Designing a minibinder for a Micromonosporaceae sensory transduction regulator

The surface this binder covers is a patch of beta strands, bordered by loops and helices, with an exposed tryptophan among its hydrophobic side chains. It belongs to a sensory transduction regulator from Micromonosporaceae, and the sequence may be just one domain of that protein. Every structure and binding effect here is computed, and nothing has been measured.

Target: MRAEWRTLCAADDMRVRGKRITVSFANERSHDVQVLDEGDSYLLTAVVAEADDLDPGQDAARAAWRRNRHSSLVGFRIDEEGRLIAQAWTPKDGLTPEAFHTLVRTVAREADRYEFWLTGSDDR

Starting binder, 66 residues: QFTAQLKMIKIGNAVKFFPENSASKESYELAAEKGDEFLKENGDHPAKKTFQKALDKLKEEIKKLQ

Predicted structure:
């Protein structure tokens, strides 16, 4: 269902701008999820932390690996720019609005939670 | 369909999240077995071809792990 992935975002907590979905939470918090079209599938990504926000002495890659062992809808990785990325993948064929909403919300929520933990514990 | 789609996504994400850490070869082989099992049980799923392609790629990566 290639032409209408924007229609899959028809929900009160989502606003689409280009390839980006802004997911809104309570108390005016939000997180952006980027949609990358890979042809037969979508890759959904959200930035959890920029490289400058990660302590060079911390092993962010090992922490991401530990989270990935949970077999969740969302995985974490360090990208080429050193950013901590929350990521999910889905084939396009058979994708329903319900599955897409769940996936987008999960990516946004997990990225926001992880970002909160990183900034909260580092700044106190 | 919804539940089957989410199960497929979870398996695919497990495959894609070990690029930098050598998780044991056994864990990748388990993910491949789960993927094969999913396709066997859901052989008429609309995303079968796309999932099979991802699963085949995982199996090629497993061959490189030793």
């Amino acid at each position: 269902m290639r032409a209408e992935w924007r229609t899959l975002c028809a929900a009160d907590d989502m606003r689409v701008r280009g390839k980006r979905i802004t997911v809104s939470f309570a108390n005016e918090r939000s997180h952006d999820v980027q949609v990358l079209d890979e042809g037969d599938s979508y890759l959904l990504t959200a930035v959890v932390a920029e490289a400058d926000d990660l302590d060079p002495g911390q092993d962010a890659a090992r922490a991401a690996w530990r989270r990935n062992r949970h077999s969740s809808l969302v995985g974490f990785r360090i990208d080429e720019e050193g950013r901590l990325i929350a990521q999910a993948w889905t084939p396009k064929d058979g994708l329903t609005p319900e599955a897409f909403h769940t996936l987008v919300r999960t990516v946004a929520r997990e990225a926001d939670r992880y970002e909160f933990w990183l900034t909260g514990s580092d700044d106190r | 369909q919804f539940t089957a789609q989410l199960k497929m996504i979870k398996i695919g994400n497990a495959v894609k999240f070990f690029p930098e850490n050598s998780a044991s070869k056994e864990s990748y082989e388990l993910a491949a077995e789960k993927g094969d099992e999913f396709l066997k049980e859901n052989g008429d799923h609309p995303a079968k071809k796309t999932f099979q392609k991802a699963l085949d790629k995982l199996k090629e990566e497993i061959k490189k792990l030793q």

At the start, the binder's first helix runs past target L73, T90 and T102, while its third helix lies against target W89 and P91. Each variant mutates the best design so far and is compared with it.

Q: Binder Q5, in the first helix, rests against target L95. What does Q5→R do?

A: It is predicted to be advantageous, and R5 is carried forward. The arginine retains the L95 contact and hydrogen bonds to target T90 and the backbone of P91, D93 and G94. Its long reach and multiple donors probably suit this loop's carbonyls. Elsewhere, binder N21 gains a hydrogen bond to target N68, while binder N13 loses one to the target L73 backbone.

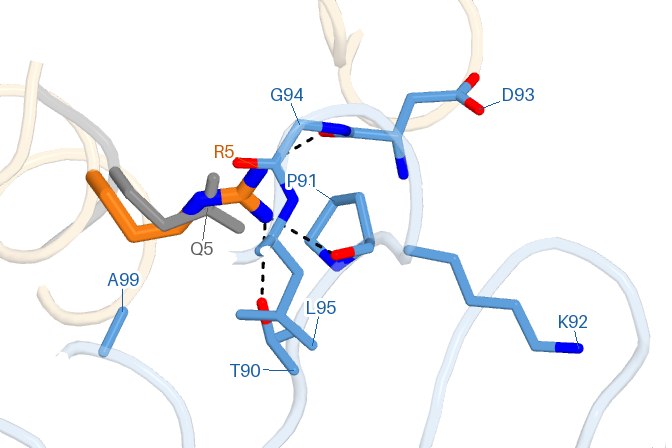
Q5→R near target T90, P91, D93, G94 and L95, with the old side chain in gray, the new one in orange and the target in blue. Here and below, any dashes link polar atoms that lie close in one sampled model; the text follows the consensus of the predictions, so the two can differ.

Q: Binder K10 touches target S72 and L73, F17 sits on target L43, Q87, A88 and W89, A23 meets target W65, and F51 meets target W89. What about K10→R, F17→I, A23→Y and F51→Y together?

A: The result is a large predicted loss. The binder can no longer be placed reliably, so no single mutation can be blamed.

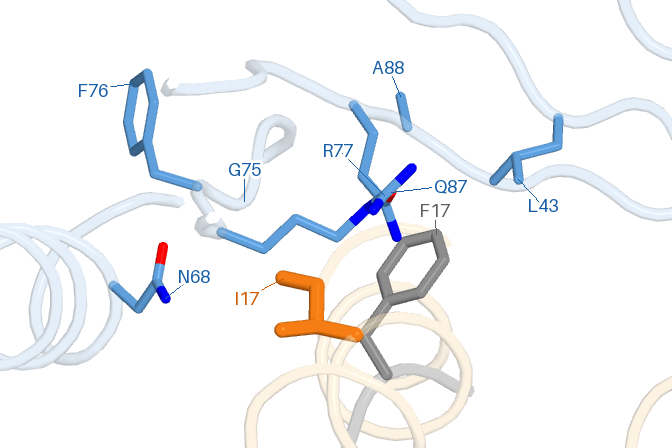
F17→I with target L43, G75, Q87 and A88.

Q: Binder R5 bonds to the target loop around D93, F17 covers the strands, N21 bonds to target N68, and T50 touches target D40 and P91. How do R5→N, F17→V, N21→L and T50→I fare?

A: They are expected to hurt badly, and no dependable complex emerges. Asparagine may be too short for the arginine's bonds, but the four effects cannot be separated.

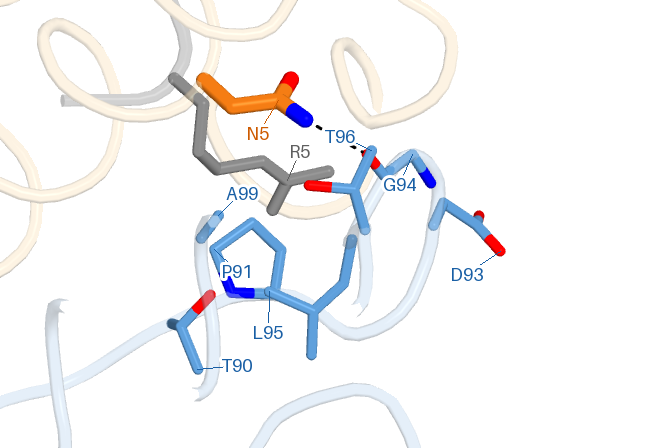
R5→N beside target T90, P91, D93 and G94.

Q: Binder F18, just past the first helix, has no lasting target contact. Does F18→Y matter?

A: Predicted binding is essentially unchanged, and F18 stays. The tyrosine finds no steady partner either.

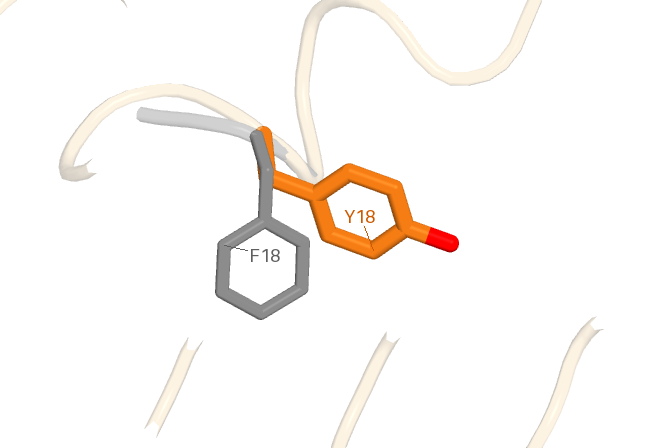
F18→Y, with no target residue close enough to draw.

Q: Binder K16 forms a salt bridge with target E38 and, like binder F51 and A54, touches target W89. Binder S22 grazes target W65. What follows from K16→I, S22→M, F51→Y and A54→P?

A: Predicted binding is sharply reduced, with the binder's position left uncertain. Losing the salt bridge or putting proline in the third helix could each contribute.

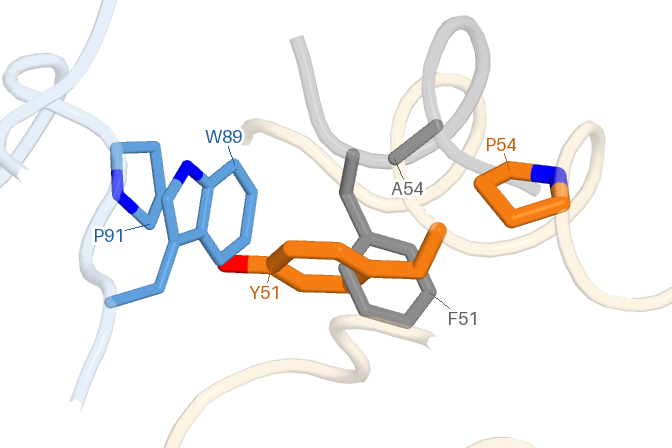
F51→Y and A54→P near target W89 and P91.

Q: In the binder's first helix, M8 touches target P91, K10 touches target S72 and L73, N13 bonds to the target V74 backbone, and F17 lies on the strands. What happens with M8→W, K10→S, N13→M and F17→L?

A: The set is predicted to be very damaging and yields no trustworthy binding geometry. Methionine cannot reproduce the asparagine's hydrogen bond, though that is only one candidate cause.

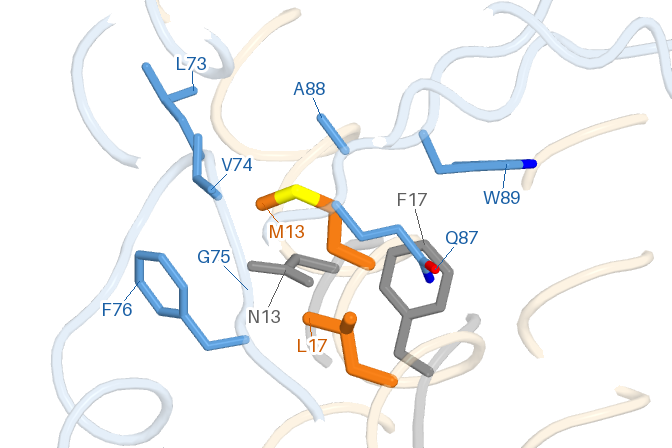
N13→M and F17→L with target V74, G75, Q87 and W89.

Q: Binder L6 now leans on target L73, and F18 still has no steady partner. What about L6→M with F18→Y?

A: This is a predicted gain, and both mutations are kept. M6 reaches target A99 as well as L73, while Y18 stays clear of the target. Since F18→Y alone made no difference, the flexible methionine is the likelier source.

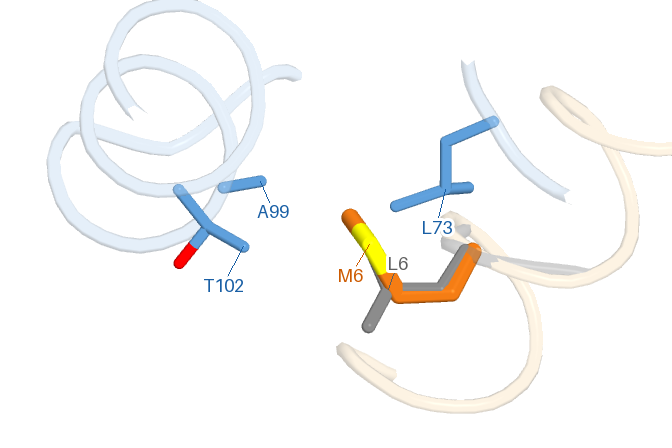
L6→M among target L73, A99 and T102.

Q: Binder K10 touches target S72, E20 has a salt bridge to target R77 and a hydrogen bond to Q87, A23 touches target W65, and S27 in the second helix has no steady contact. How do K10→R, E20→Q, A23→L and S27→M do?

A: Predicted binding is improved, so all four carry forward. R10 spans target S71, S72 and L73. Q20 still touches target R77 but gives up both polar bonds. L23 lies against target N68 and R69, M27 also reaches R69, and binder N21 gains a backbone hydrogen bond to N68. Broader coverage of this target helix may outweigh the lost salt bridge, but no mutation is isolated here.

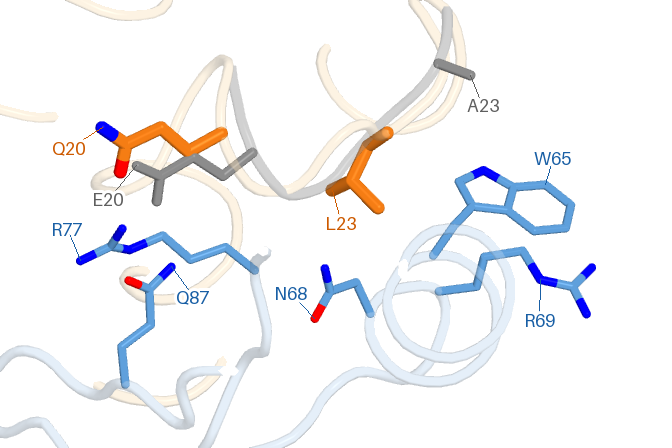
E20→Q and A23→L with target W65, N68, R69, R77 and Q87.

Q: Binder R5 hydrogen bonds to target T90 and the backbone of P91, D93 and G94. What is the effect of R5→I?

A: A large loss is predicted. Isoleucine touches target P91 and G94 but cannot make those bonds, which supports the idea that this loop needs donors. Farther off, binder N21 and L23 lose contacts with target N68.

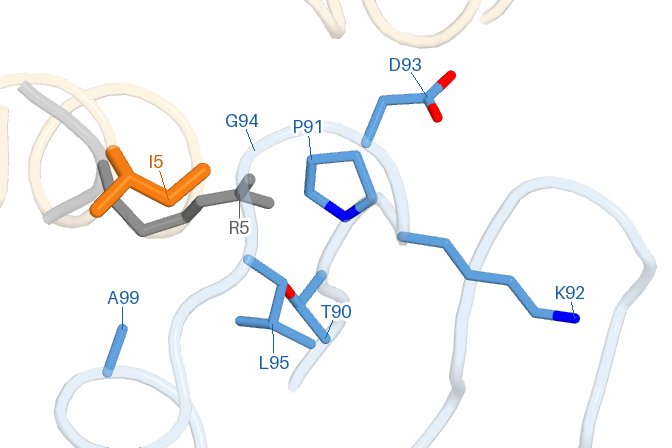
R5→I beside target T90, P91, D93 and G94.

Q: Binder loop residue S22 now touches target W65 and bonds to it through the backbone. What does S22→R bring?

A: It is expected to help, and R22 joins the best design so far. The arginine lies against W65 without that hydrogen bond. A long, cationic side chain may suit the aromatic ring, though the contacts alone do not explain the gain.

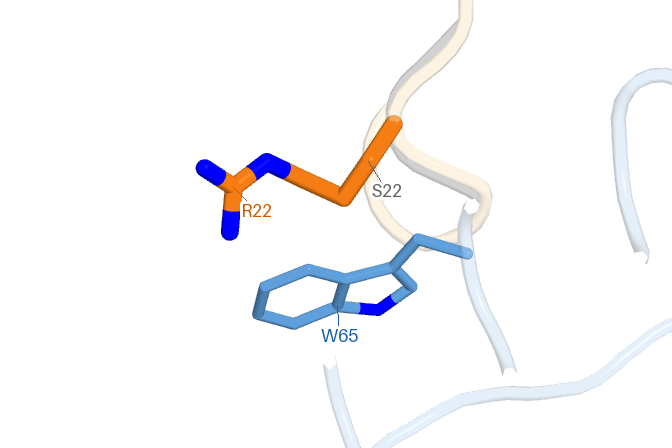
S22→R next to target W65.

Q: Binder R10 lies along target S71, S72 and L73. What if it reverts, R10→K?

A: The swap is predicted to be tolerated, with no real change, and R10 stays. Lysine loses only the S71 contact. This suggests the earlier four-mutation gain owed little to position 10.

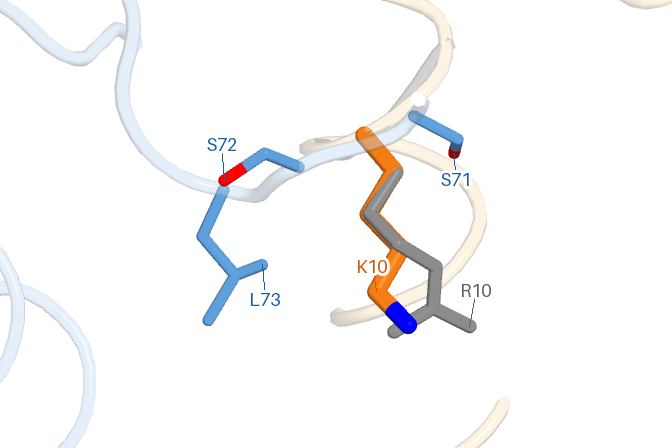
R10→K near target S71, S72 and L73.

Q: Binder I9 nestles among target L73, T90 and L103. How does I9→K fare?

A: Predicted binding falls steeply, and the model finds no convincing placement. The likely cost is burying a charge in a mostly hydrophobic pocket.

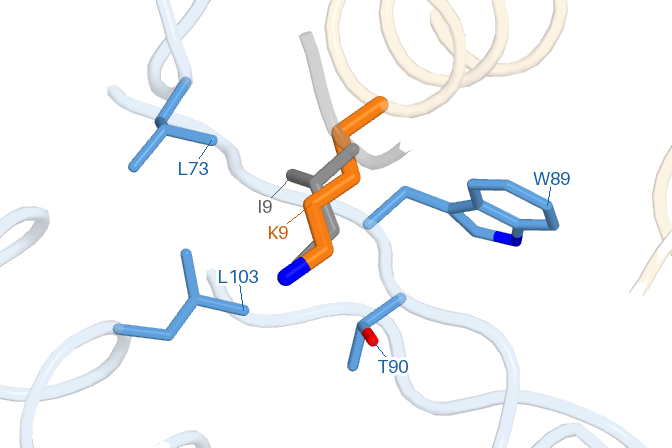
I9→K with target L73, W89, T90 and L103.

Q: Binder F51, in the third helix, rests on target W89. What comes of F51→L?

A: It is predicted to be strongly damaging. Leucine still touches W89, but binder T50 shifts from target D40 toward W89, and binder N13 loses a bond to the target G75 backbone. The phenyl ring may fit the tryptophan better or help hold the binder's helices in place.

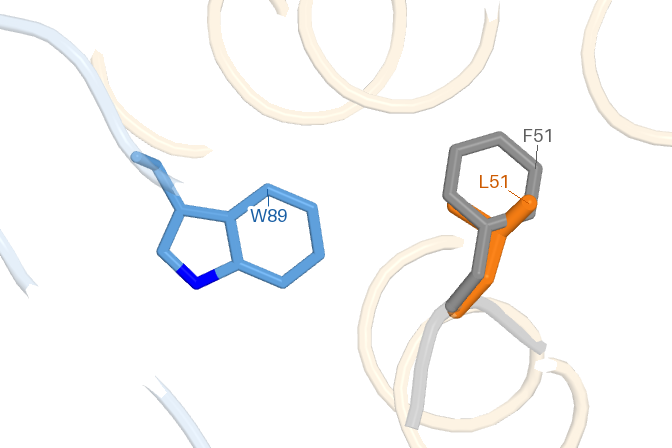
F51→L beside target W89.

Q: Binder Q20 touches target R77, and F51 touches target W89. What about Q20→R with F51→I?

A: The pair gives a large predicted loss and no reliable complex. R20 might repel target R77, but the leucine variant suggests that losing the ring at 51 could be enough.

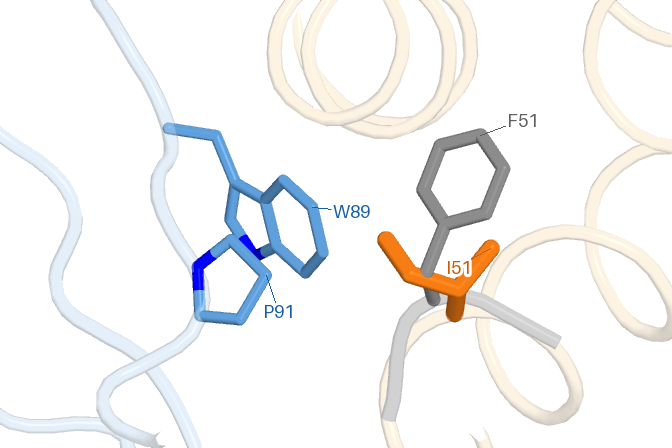
F51→I near target W89 and P91.

Q: Binder F17 covers target L43, Q87, A88 and W89, and M27 touches target R69. What do F17→W and M27→L do?

A: Together they are expected to hurt greatly. W17 leaves the strands for target N68, and L27 only brushes R69. Binder N13 trades its bonds to the target V74 and G75 backbone for one to L73, and binder N21 loses its bond to N68. Tryptophan may be too bulky for the site, although M27→L could contribute.

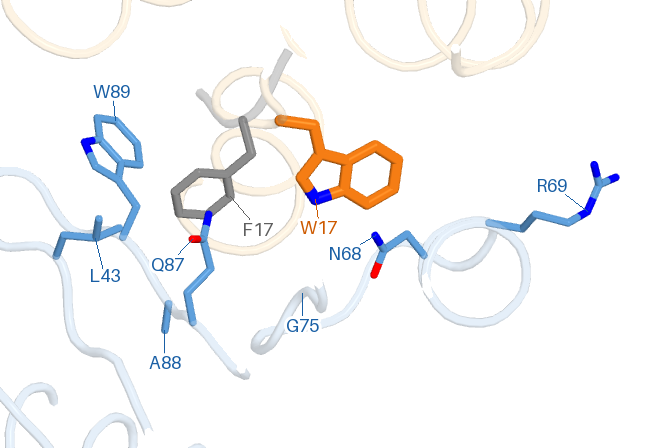
F17→W with target L43, N68, Q87, A88 and W89.

Q: With binder F17 on those same strand residues, what does F17→L do alone?

A: Predicted binding is greatly reduced. Leucine touches target G75 and Q87 but no longer reaches L43, A88 or W89. The site seems to fit phenylalanine's size and flat shape, which may also help explain the earlier variants carrying isoleucine, valine or leucine here.

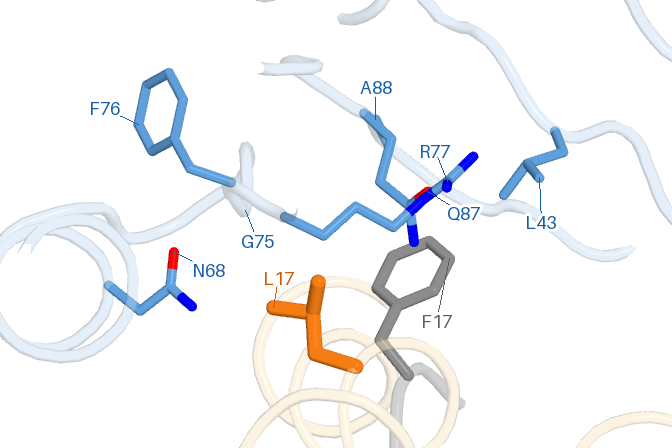
F17→L with target L43, G75, Q87 and A88.

The best design overall carries Q5→R, L6→M, K10→R, F18→Y, E20→Q, S22→R, A23→L and S27→M. Its interface is modelled with confidence, and its predicted binding is much improved over the start.

Final binder: QFTARMKMIRIGNAVKFYPQNRLSKEMYELAAEKGDEFLKENGDHPAKKTFQKALDKLKEEIKKLQ

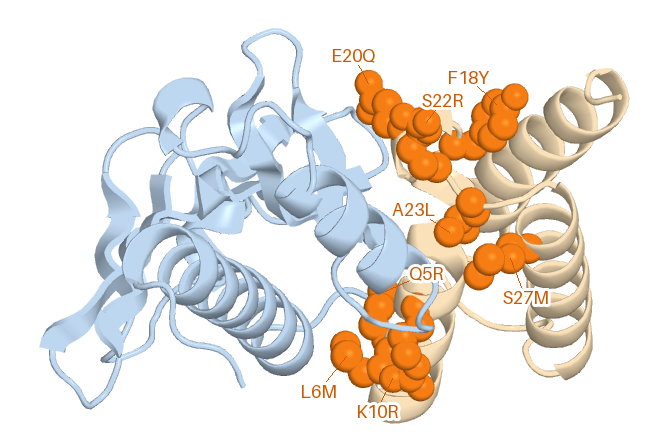
The whole final complex, with the target in pale blue, the binder in pale orange and side chains that differ from the start as orange spheres.

For this target, the predictions most clearly favor four binder residues: arginine at 5 to hydrogen bond with the target's T90 to G94 stretch, hydrophobic isoleucine at 9 by target L73 and L103, and phenylalanines at 17 and 51 around target W89. They also favor arginine at 22 against target W65 and, less directly, methionine at 6 and longer nonpolar side chains at 23 and 27 by target R69. Binder N13's bonds to the target backbone and K16's salt bridge to target E38 look worth keeping, though neither was tested alone. Position 10 accepts lysine or arginine, and 18 accepts phenylalanine or tyrosine. The predictions argue against removing the donors at 5, placing a charge at 9, or trading either key phenylalanine for an aliphatic side chain.